Biochemist: What is the starting design, and how does it sit on its target?

Structural biologist: It is a nanobody set against a bacterial PIN domain nuclease, mainly along a helix and the loop after it. All structures and binding effects here are computational predictions, with no experimental measurements behind them.

Biochemist: These are the sequences, numbered straight along each chain rather than by an antibody scheme.

Target: MKILLDTHAFLWWNDANPRLSRKALFLLEDPSNTLLLSVVSAWEIVIKCQARKLRLPESPSVYIPTRSAHYGIETLPVILAHVLASESLPTHHRDPFDRLLIAQAKVEDVPILTADPQIRGYPVKVLW

Starting nanobody: QVQLQESGGGLVQAGGSLRLSCAASAALFDLNFYGWYRQAPGKERAAAAAAIGDGREWAADSVKGRFTISRDNAKNTVYLQMNSLKPEDTAVYYCAARDPSSRLNWYWGQGTQVTVSS

Backbone model:
């Protein structure tokens, strides 16, 4: 199946973080699943690195494409339909990255791999 | 290149047990993901049980507590112990493994039929 990664799922998988649940780890490792990383998550990583809130072993411009190619992660671009779908989402969140990621999952009809309990309050399937 | 061959399928009564075997042509400790997938009639193939190279194991909720994955590295063999079998477990069971060089480089067996009669 196709699975949209949230930003933490991508980062925690790449550094073998024990915060990954057993189910999340096996969904990521299962070669029959197609993994998607949104450009929204890539942008969030860039911003957090620039703000010194996230440290990577190399710059995001090297880290993200290299790790995506190594793990066979496809990039999900943002299209107008994704942006417009965010208008109809409930107002549980104020984080524009999360709202746009949720809108993408809804439009693409794919589950989100996330540990964030707040995302469960939206009309999208959540895996963890 | 790794070749996988399943055996041990067959017809069994509900509540019974089967042990599936998967012989590999290369050392299993070199594989970073291996598992058992099943495809019931009219359904998509889905993972039933799996393990990764560090020894962590997983089973789908529908078979948790009933199916156990294991391996014997001396025999290059992966096993699936299936207990308390139900008619819903009727499927073709496939062994699969992933090459450590890439997540997209993986191998499948030909499958073995398991039929659970009521």
């Amino acid at each position: 199946m196709k699975i949209l990664l949230d930003t933490h799922a991508f980062l925690w998988w790449n550094d073998a973080n024990p915060r990954l649940s057993r189910k999340a780890l096996f969904l990521l490792e299962d070669p029959s699943n197609t993994l998607l990383l949104s450009v929204v998550s890539a942008w969030e990583i860039v911003i957090k690195c620039q703000a010194r809130k996230l440290r990577l072993p190399e710059s995001p411009s090297v880290y993200i494409p290299t790790r995506s190619a190594h793990y066979g992660i496809e990039t999900l671009p943002v299209i107008l339909a994704h942006v417009l779908a965010s208008e109809s989402l409930p107002t549980h969140h104020r984080d524009p990255f999360d709202r746009l990621l949720i809108a993408q999952a809804k439009v693409e009809d794919v589950p989100i791999l996330t540990a964030d309990p707040q995302i469960r309050g939206y009309p999208v399937k959540v895996l963890w | 290149q790794v070749q996988l061959q399943e055996s041990g399928g067959g017809l069994v009564q509900a509540g019974g047990s089967l042990r599936l075997s998967c012989a590999a042509s290369a050392a299993l400790f070199d594989l970073n993901f291996y598992g058992w997938y099943r495809q019931a009639p009219g359904k998509e193939r889905a993972a039933a049980a799996a393990a990764i190279g560090d020894g962590r194991e997983w089973a789908a909720d529908s078979v948790k507590g009933r199916f156990t994955i294991s391996r014997d590295n001396a025999k290059n063999t992966v096993y699936l112990q299936m207990n308390s079998l139900k008619p819903e477990d009727t499927a073709v069971y496939y062994c699969a493994a992933r090459d450590p060089s890439s997540r997209l480089n993986w191998y499948w067996g030909q499958g073995t039929q398991v039929t659970v009669s009521s």

Which residues meet?

Structural biologist: The binder's F33 in CDR1 and A50, I52 and W58 in CDR2 gather around the target's F26. Framework Y37 hydrogen-bonds to target D30. In CDR3, R98 forms a salt bridge with target E29, while R103 lies against the target's W13, L35 and Y71.

Biochemist: Take I to Y at position 52, W to E at 58 and R to H at 98.

Structural biologist: That combination is predicted to be harmful. I52 had rested on target L25 and F26, W58 on R22 and F26, and R98 had paired with E29. The variant has no reliable pose. Histidine is shorter than arginine and mostly neutral, so losing the salt bridge may contribute.

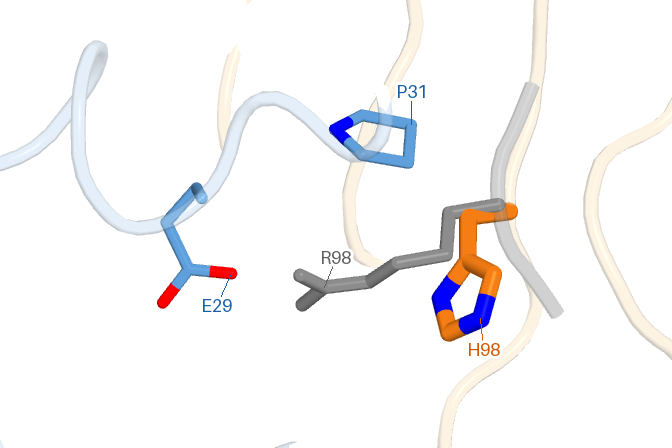
R to H at binder position 98 near target E29 and P31, with the old side chain gray, the new one orange and target residues blue. These views use one predicted model apiece and draw its polar contacts as dashes; the description keeps to bonds found in a majority of the models.

Biochemist: What about I to Y at 52, S to Y at 101 and L to V at 104?

Structural biologist: This design is computed to be unfavorable. In CDR3, S101 had only grazed target H70, and L104 had leaned on G72. The new side chains cannot be placed with confidence, though tyrosine may be an awkward replacement for the compact isoleucine beside target L25 and F26.

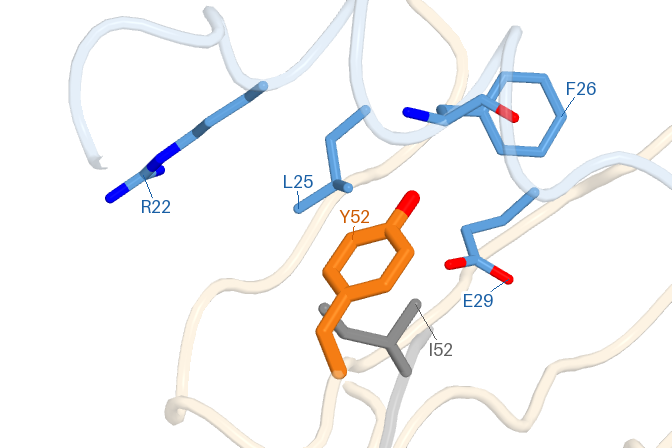
I to Y at binder position 52, with target R22, L25, F26 and E29.

Biochemist: And R to S at both 56 and 103?

Structural biologist: The pair is predicted to be harmful, and no clear pose emerges. R56 in CDR2 had just brushed the target helix. R103, besides its packing, had hydrogen-bonded to the backbone of target L28, D30 and N33. Serine cannot span those sites, which makes 103 the likelier cause.

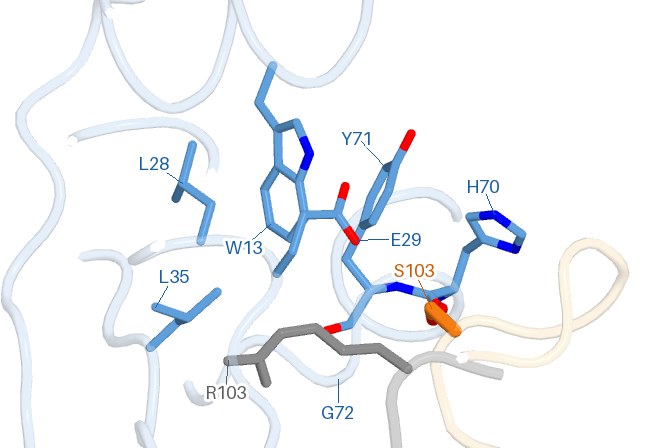
R to S at binder position 103, with target W13, L28, E29, L35, H70, Y71 and G72.

Biochemist: How does W to E at 58 fare with L to V at 104?

Structural biologist: Together they are computed to be unfavorable. Both shrink side chains that had touched the target, W58 at R22 and F26, and L104 at G72. Glutamate could in principle pair with R22, but without a dependable pose I cannot say what either swap does.

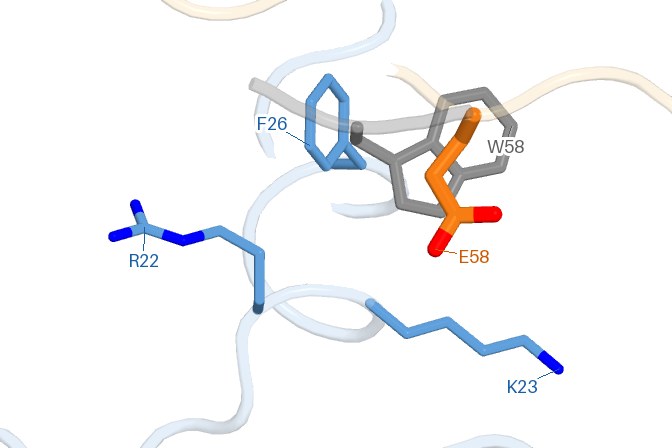
W to E at binder position 58, with target R22, K23 and F26.

Biochemist: Suppose we take only I to Y at 52 and S to Y at 101.

Structural biologist: That is predicted to be harmful. The isoleucine's packing on target L25 and F26 gives way to an uncertain arrangement. Since L104 is intact here, the two tyrosines together are enough to unsettle the model.

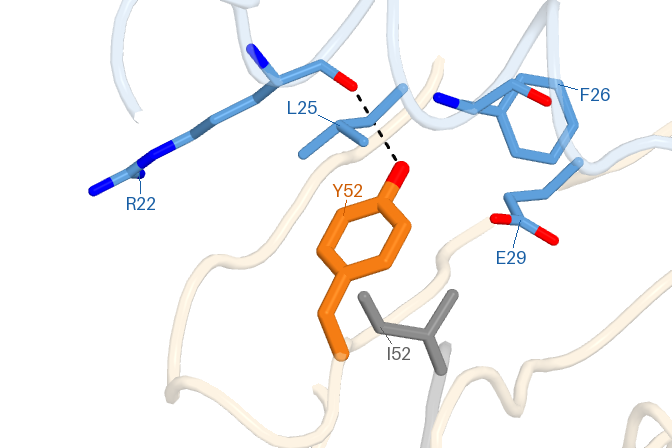
I to Y at binder position 52, beside target R22, L25, F26 and E29.

Biochemist: What of R to H at 98 with S to Y at 101?

Structural biologist: The result is computed to be unfavorable, with no convincing placement. S101 had little contact to lose, whereas R98 had supplied the positive partner for target E29. I suspect that charge matters, although the swaps are not separated.

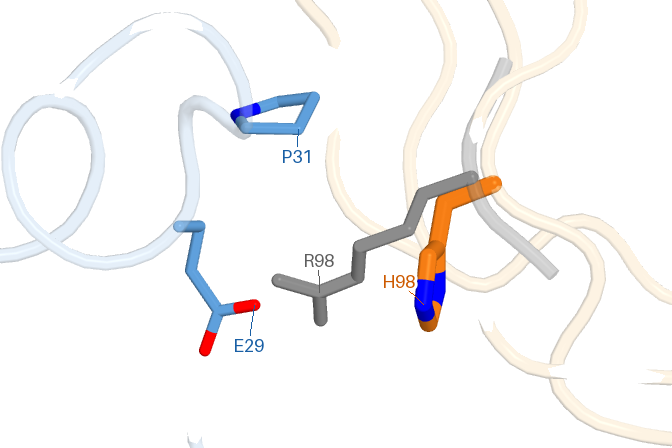
R to H at binder position 98, with target E29 and P31.

Biochemist: Consider A to S at 50 and L to A at 104.

Structural biologist: These are predicted to be harmful, and the pose becomes uncertain. A50 had put a methyl group against target F26, where a hydroxyl may be less welcome. Alanine at 104 also removes most of the side chain that had reached target G72.

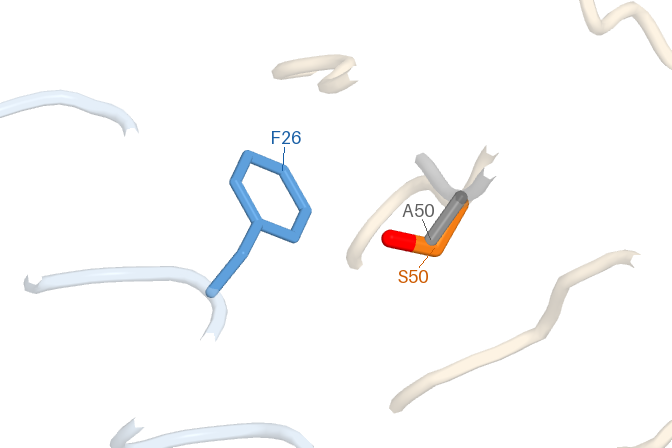
A to S at binder position 50, with target F26.

Biochemist: And I to Y at 52, R to S at 56 and S to Y at 101?

Structural biologist: The trio is computed to be unfavorable. Removing R56's light touch on target R22, L25 and F26 does not give the two-tyrosine variant a trustworthy pose. The starting sequence remains the working design.

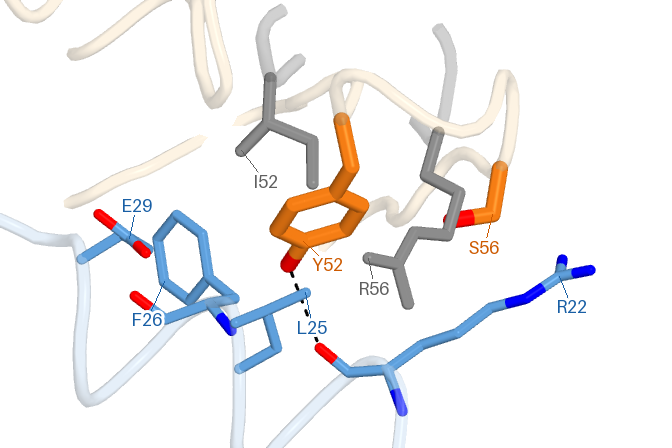
I to Y at binder position 52 and R to S at 56, with target R22, L25, F26 and E29.

Biochemist: What happens with D to E at binder position 30 and W to I at 106?

Structural biologist: This is predicted to be helpful, and it becomes the working design. Position 30 in CDR1 has no steady contact either way, and I106 in CDR3 rests on target P31 as the tryptophan did. Elsewhere, I52 gains target E29 and R56 settles against R22 and L25, while F33 leaves F26. A smaller residue at 106 might let the binder reseat, but the direct contacts do not explain the gain.

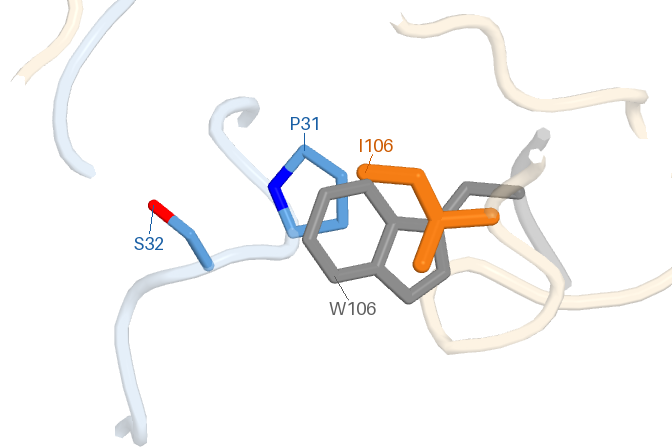
W to I at binder position 106, with target P31 and S32.

Biochemist: From there, what about G to V at 53 and S to Y at 101?

Structural biologist: They are computed to be unfavorable, so neither is kept. G53 in CDR2 had no steady contact, and valine now meets target L25, F26 and E29. Y101 only skims H70. The binder's F33, A48 and A51 pick up F26, but A50 and I52 lose it, and I52 loses E29 too. The valine may be displacing its neighbors, so added contacts need not mean a better fit.

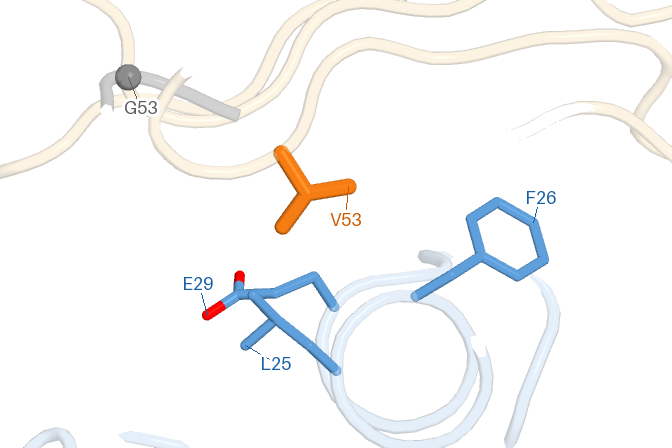
G to V at binder position 53, with target L25, F26 and E29.

Biochemist: Take W to E at 58, D to L at 99 and S to Y at 101.

Structural biologist: That is predicted to be very helpful, giving a new working design with a shifted pose. E58 keeps the tryptophan's packing on target R22 and F26 and adds a salt bridge to R22. Where S101 had no steady contact, Y101 lies against target W13, A16 and L25, a hydrophobic patch suited to its ring, and makes a backbone hydrogen bond with E29. Framework A47 gains F26 and D30 on the target, while F33 lets go of E29, D30 and P31.

Position 99 in CDR3 has no steady contact before or after, but losing its charge could alter the loop. E58 and Y101 both appeared in poorer designs, so the benefit seems to depend on context, and no single swap earns the credit.

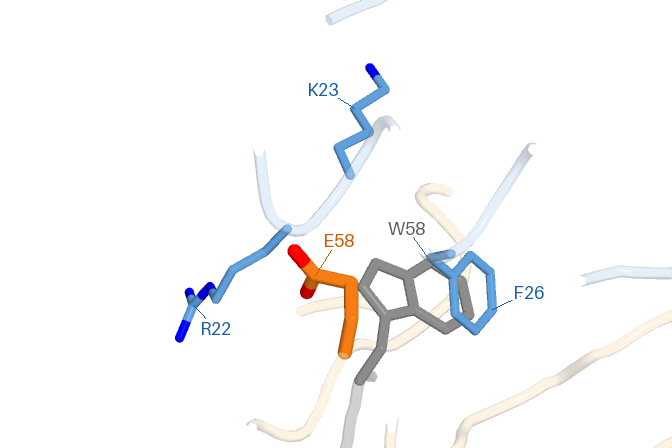
W to E at binder position 58, with target R22, K23 and F26.

Biochemist: On that background, how about I to Y at 52, R to H at 98 and L to V at 104?

Structural biologist: The set is computed to be strongly unfavorable, leaving no credible pose. I52 had been packing on target R22, L25 and F26, and R98 had been salt-bridged to E29. L104 no longer had a steady contact, so the other two swaps are the more natural suspects.

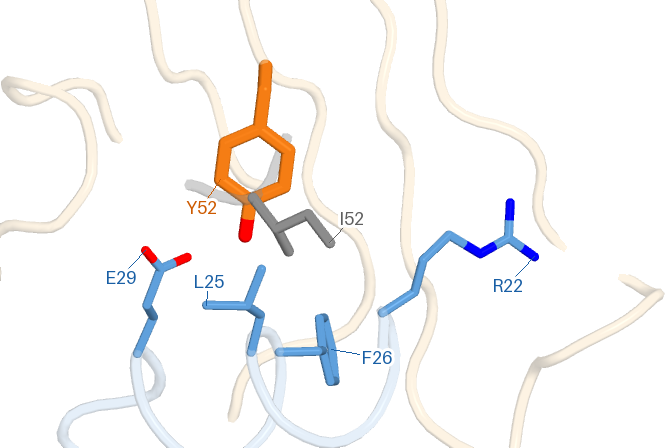
I to Y at binder position 52, among target R22, L25, F26 and E29.

Biochemist: And I to Y at 52 with R to S at 56?

Structural biologist: That pairing is predicted to be very harmful. Y52 keeps target R22 and hydrogen-bonds to E29, but gives up L25 and F26. S56 replaces a close approach of two positive charges with a hydrogen bond to R22. E58 gains target K23 and Y101 gains L20, while G53 loses its backbone bond to E29 and D54 loses L25. The new polar contacts apparently cannot make up for the lost packing.

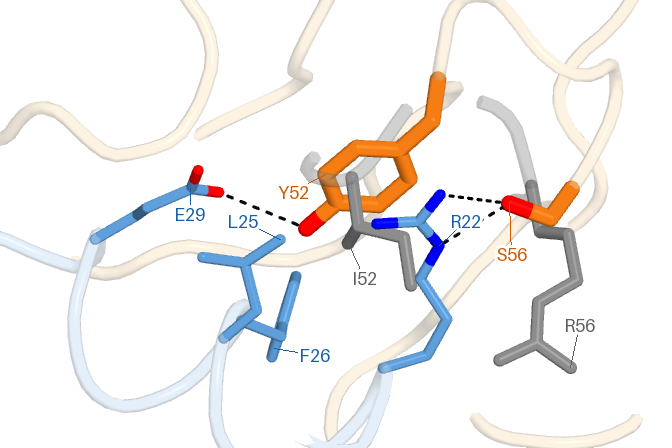
I to Y at binder position 52 and R to S at 56, beside target R22, L25, F26 and E29.

Biochemist: What about N to Y at 32, R to H at 98 and L to V at 104?

Structural biologist: This design is computed to be strongly unfavorable and has no settled pose. Neither N32 in CDR1 nor L104 had been holding the target, which points toward R98 and its bridge to E29. Indirect effects on the loops remain possible.

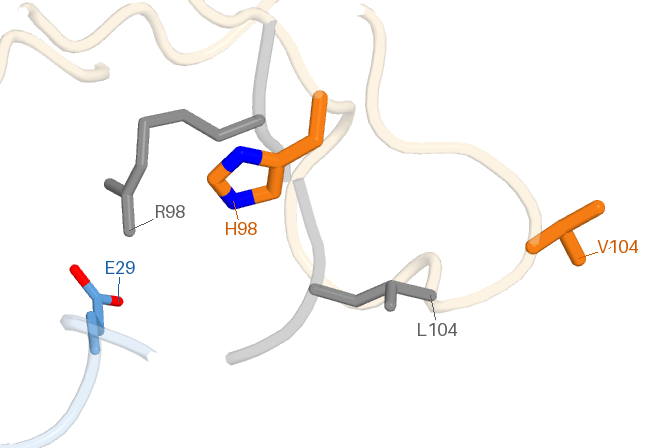
L to V at binder position 104 and R to H at 98, with target E29.

Biochemist: Consider A to R at 51, G to L at 53 and R to S at 56.

Structural biologist: Those swaps are predicted to be very harmful. R51 only grazes target E29, as alanine did. L53 keeps the backbone bond to E29 and adds packing on L25, while S56 hardly reaches R22. Y37 and I106 gain target P31 and Y101 gains Y71, but Y101 loses both L25 and its bond to E29. The leucine may be competing with it for L25.

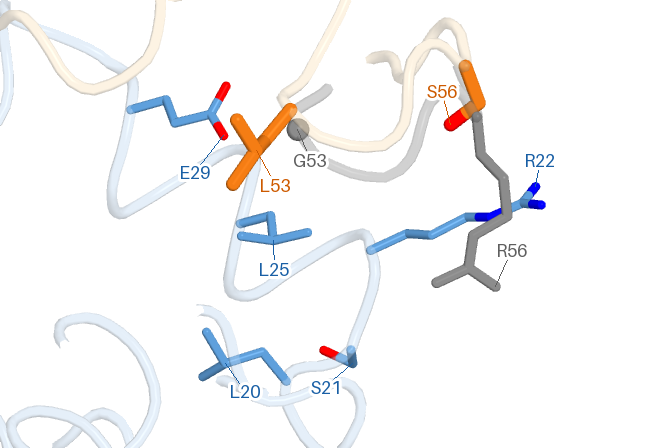
G to L at binder position 53 and R to S at 56, with target L20, S21, R22, L25 and E29.

Biochemist: And A to P at 59, S to A at 102 and R to T at 103?

Structural biologist: They are computed to be strongly unfavorable, and no pose can be trusted. A59 had only brushed target F26, and S102 had brushed W13 and E29. R103 had packed on W13, E29, L35 and Y71 and bonded to the backbone of L28, D30, N33 and Y71. Threonine is too short for that network, though proline could also distort CDR2.

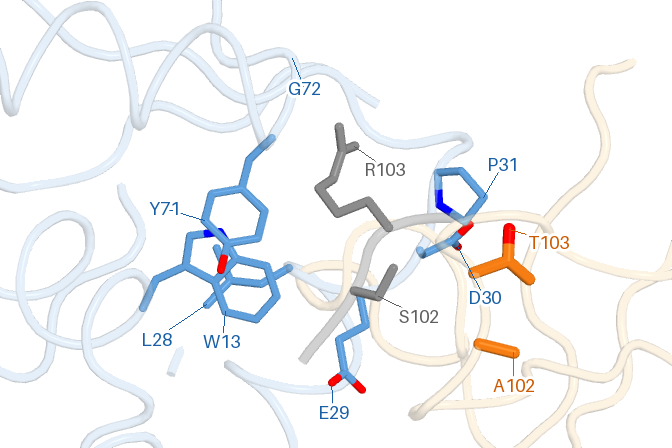
R to T at binder position 103 and S to A at 102, with target W13, L28, E29, D30, P31, Y71 and G72.

Biochemist: Which design comes out best overall?

Structural biologist: The working design carrying E30, E58, L99, Y101 and I106. It is computed to be far more favorable than the start, with moderate confidence in its interface.

Final nanobody: QVQLQESGGGLVQAGGSLRLSCAASAALFELNFYGWYRQAPGKERAAAAAAIGDGREEAADSVKGRFTISRDNAKNTVYLQMNSLKPEDTAVYYCAARLPYSRLNIYWGQGTQVTVSS

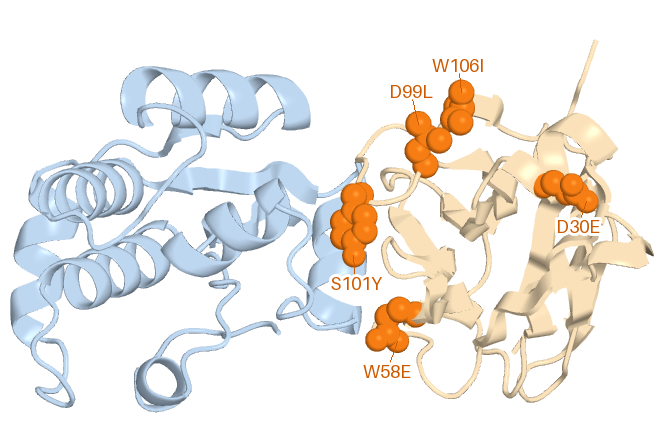
The final complex, with the target pale blue, the binder pale orange and side chains that differ from the start as orange spheres.

Biochemist: So what does this target want from a binder?

Structural biologist: The predictions favor compact nonpolar side chains, the binder's A47, A50 and I52, around target F26, and an aromatic Y101 against W13, A16 and L25. They favor matched charges too: binder R98 with target E29 and, in the final pose, E58 with R22 and framework D61 with K23. Position 103 appears to need arginine's reach and its hydrogen bonds to the target backbone.

They argue against tyrosine at 52, bulk at 53, histidine at 98 and short side chains at 103. Even R56, despite its like charge beside target R22, is never replaced by serine in an improved design. Every swap comes with others, so these preferences are inferred from combinations.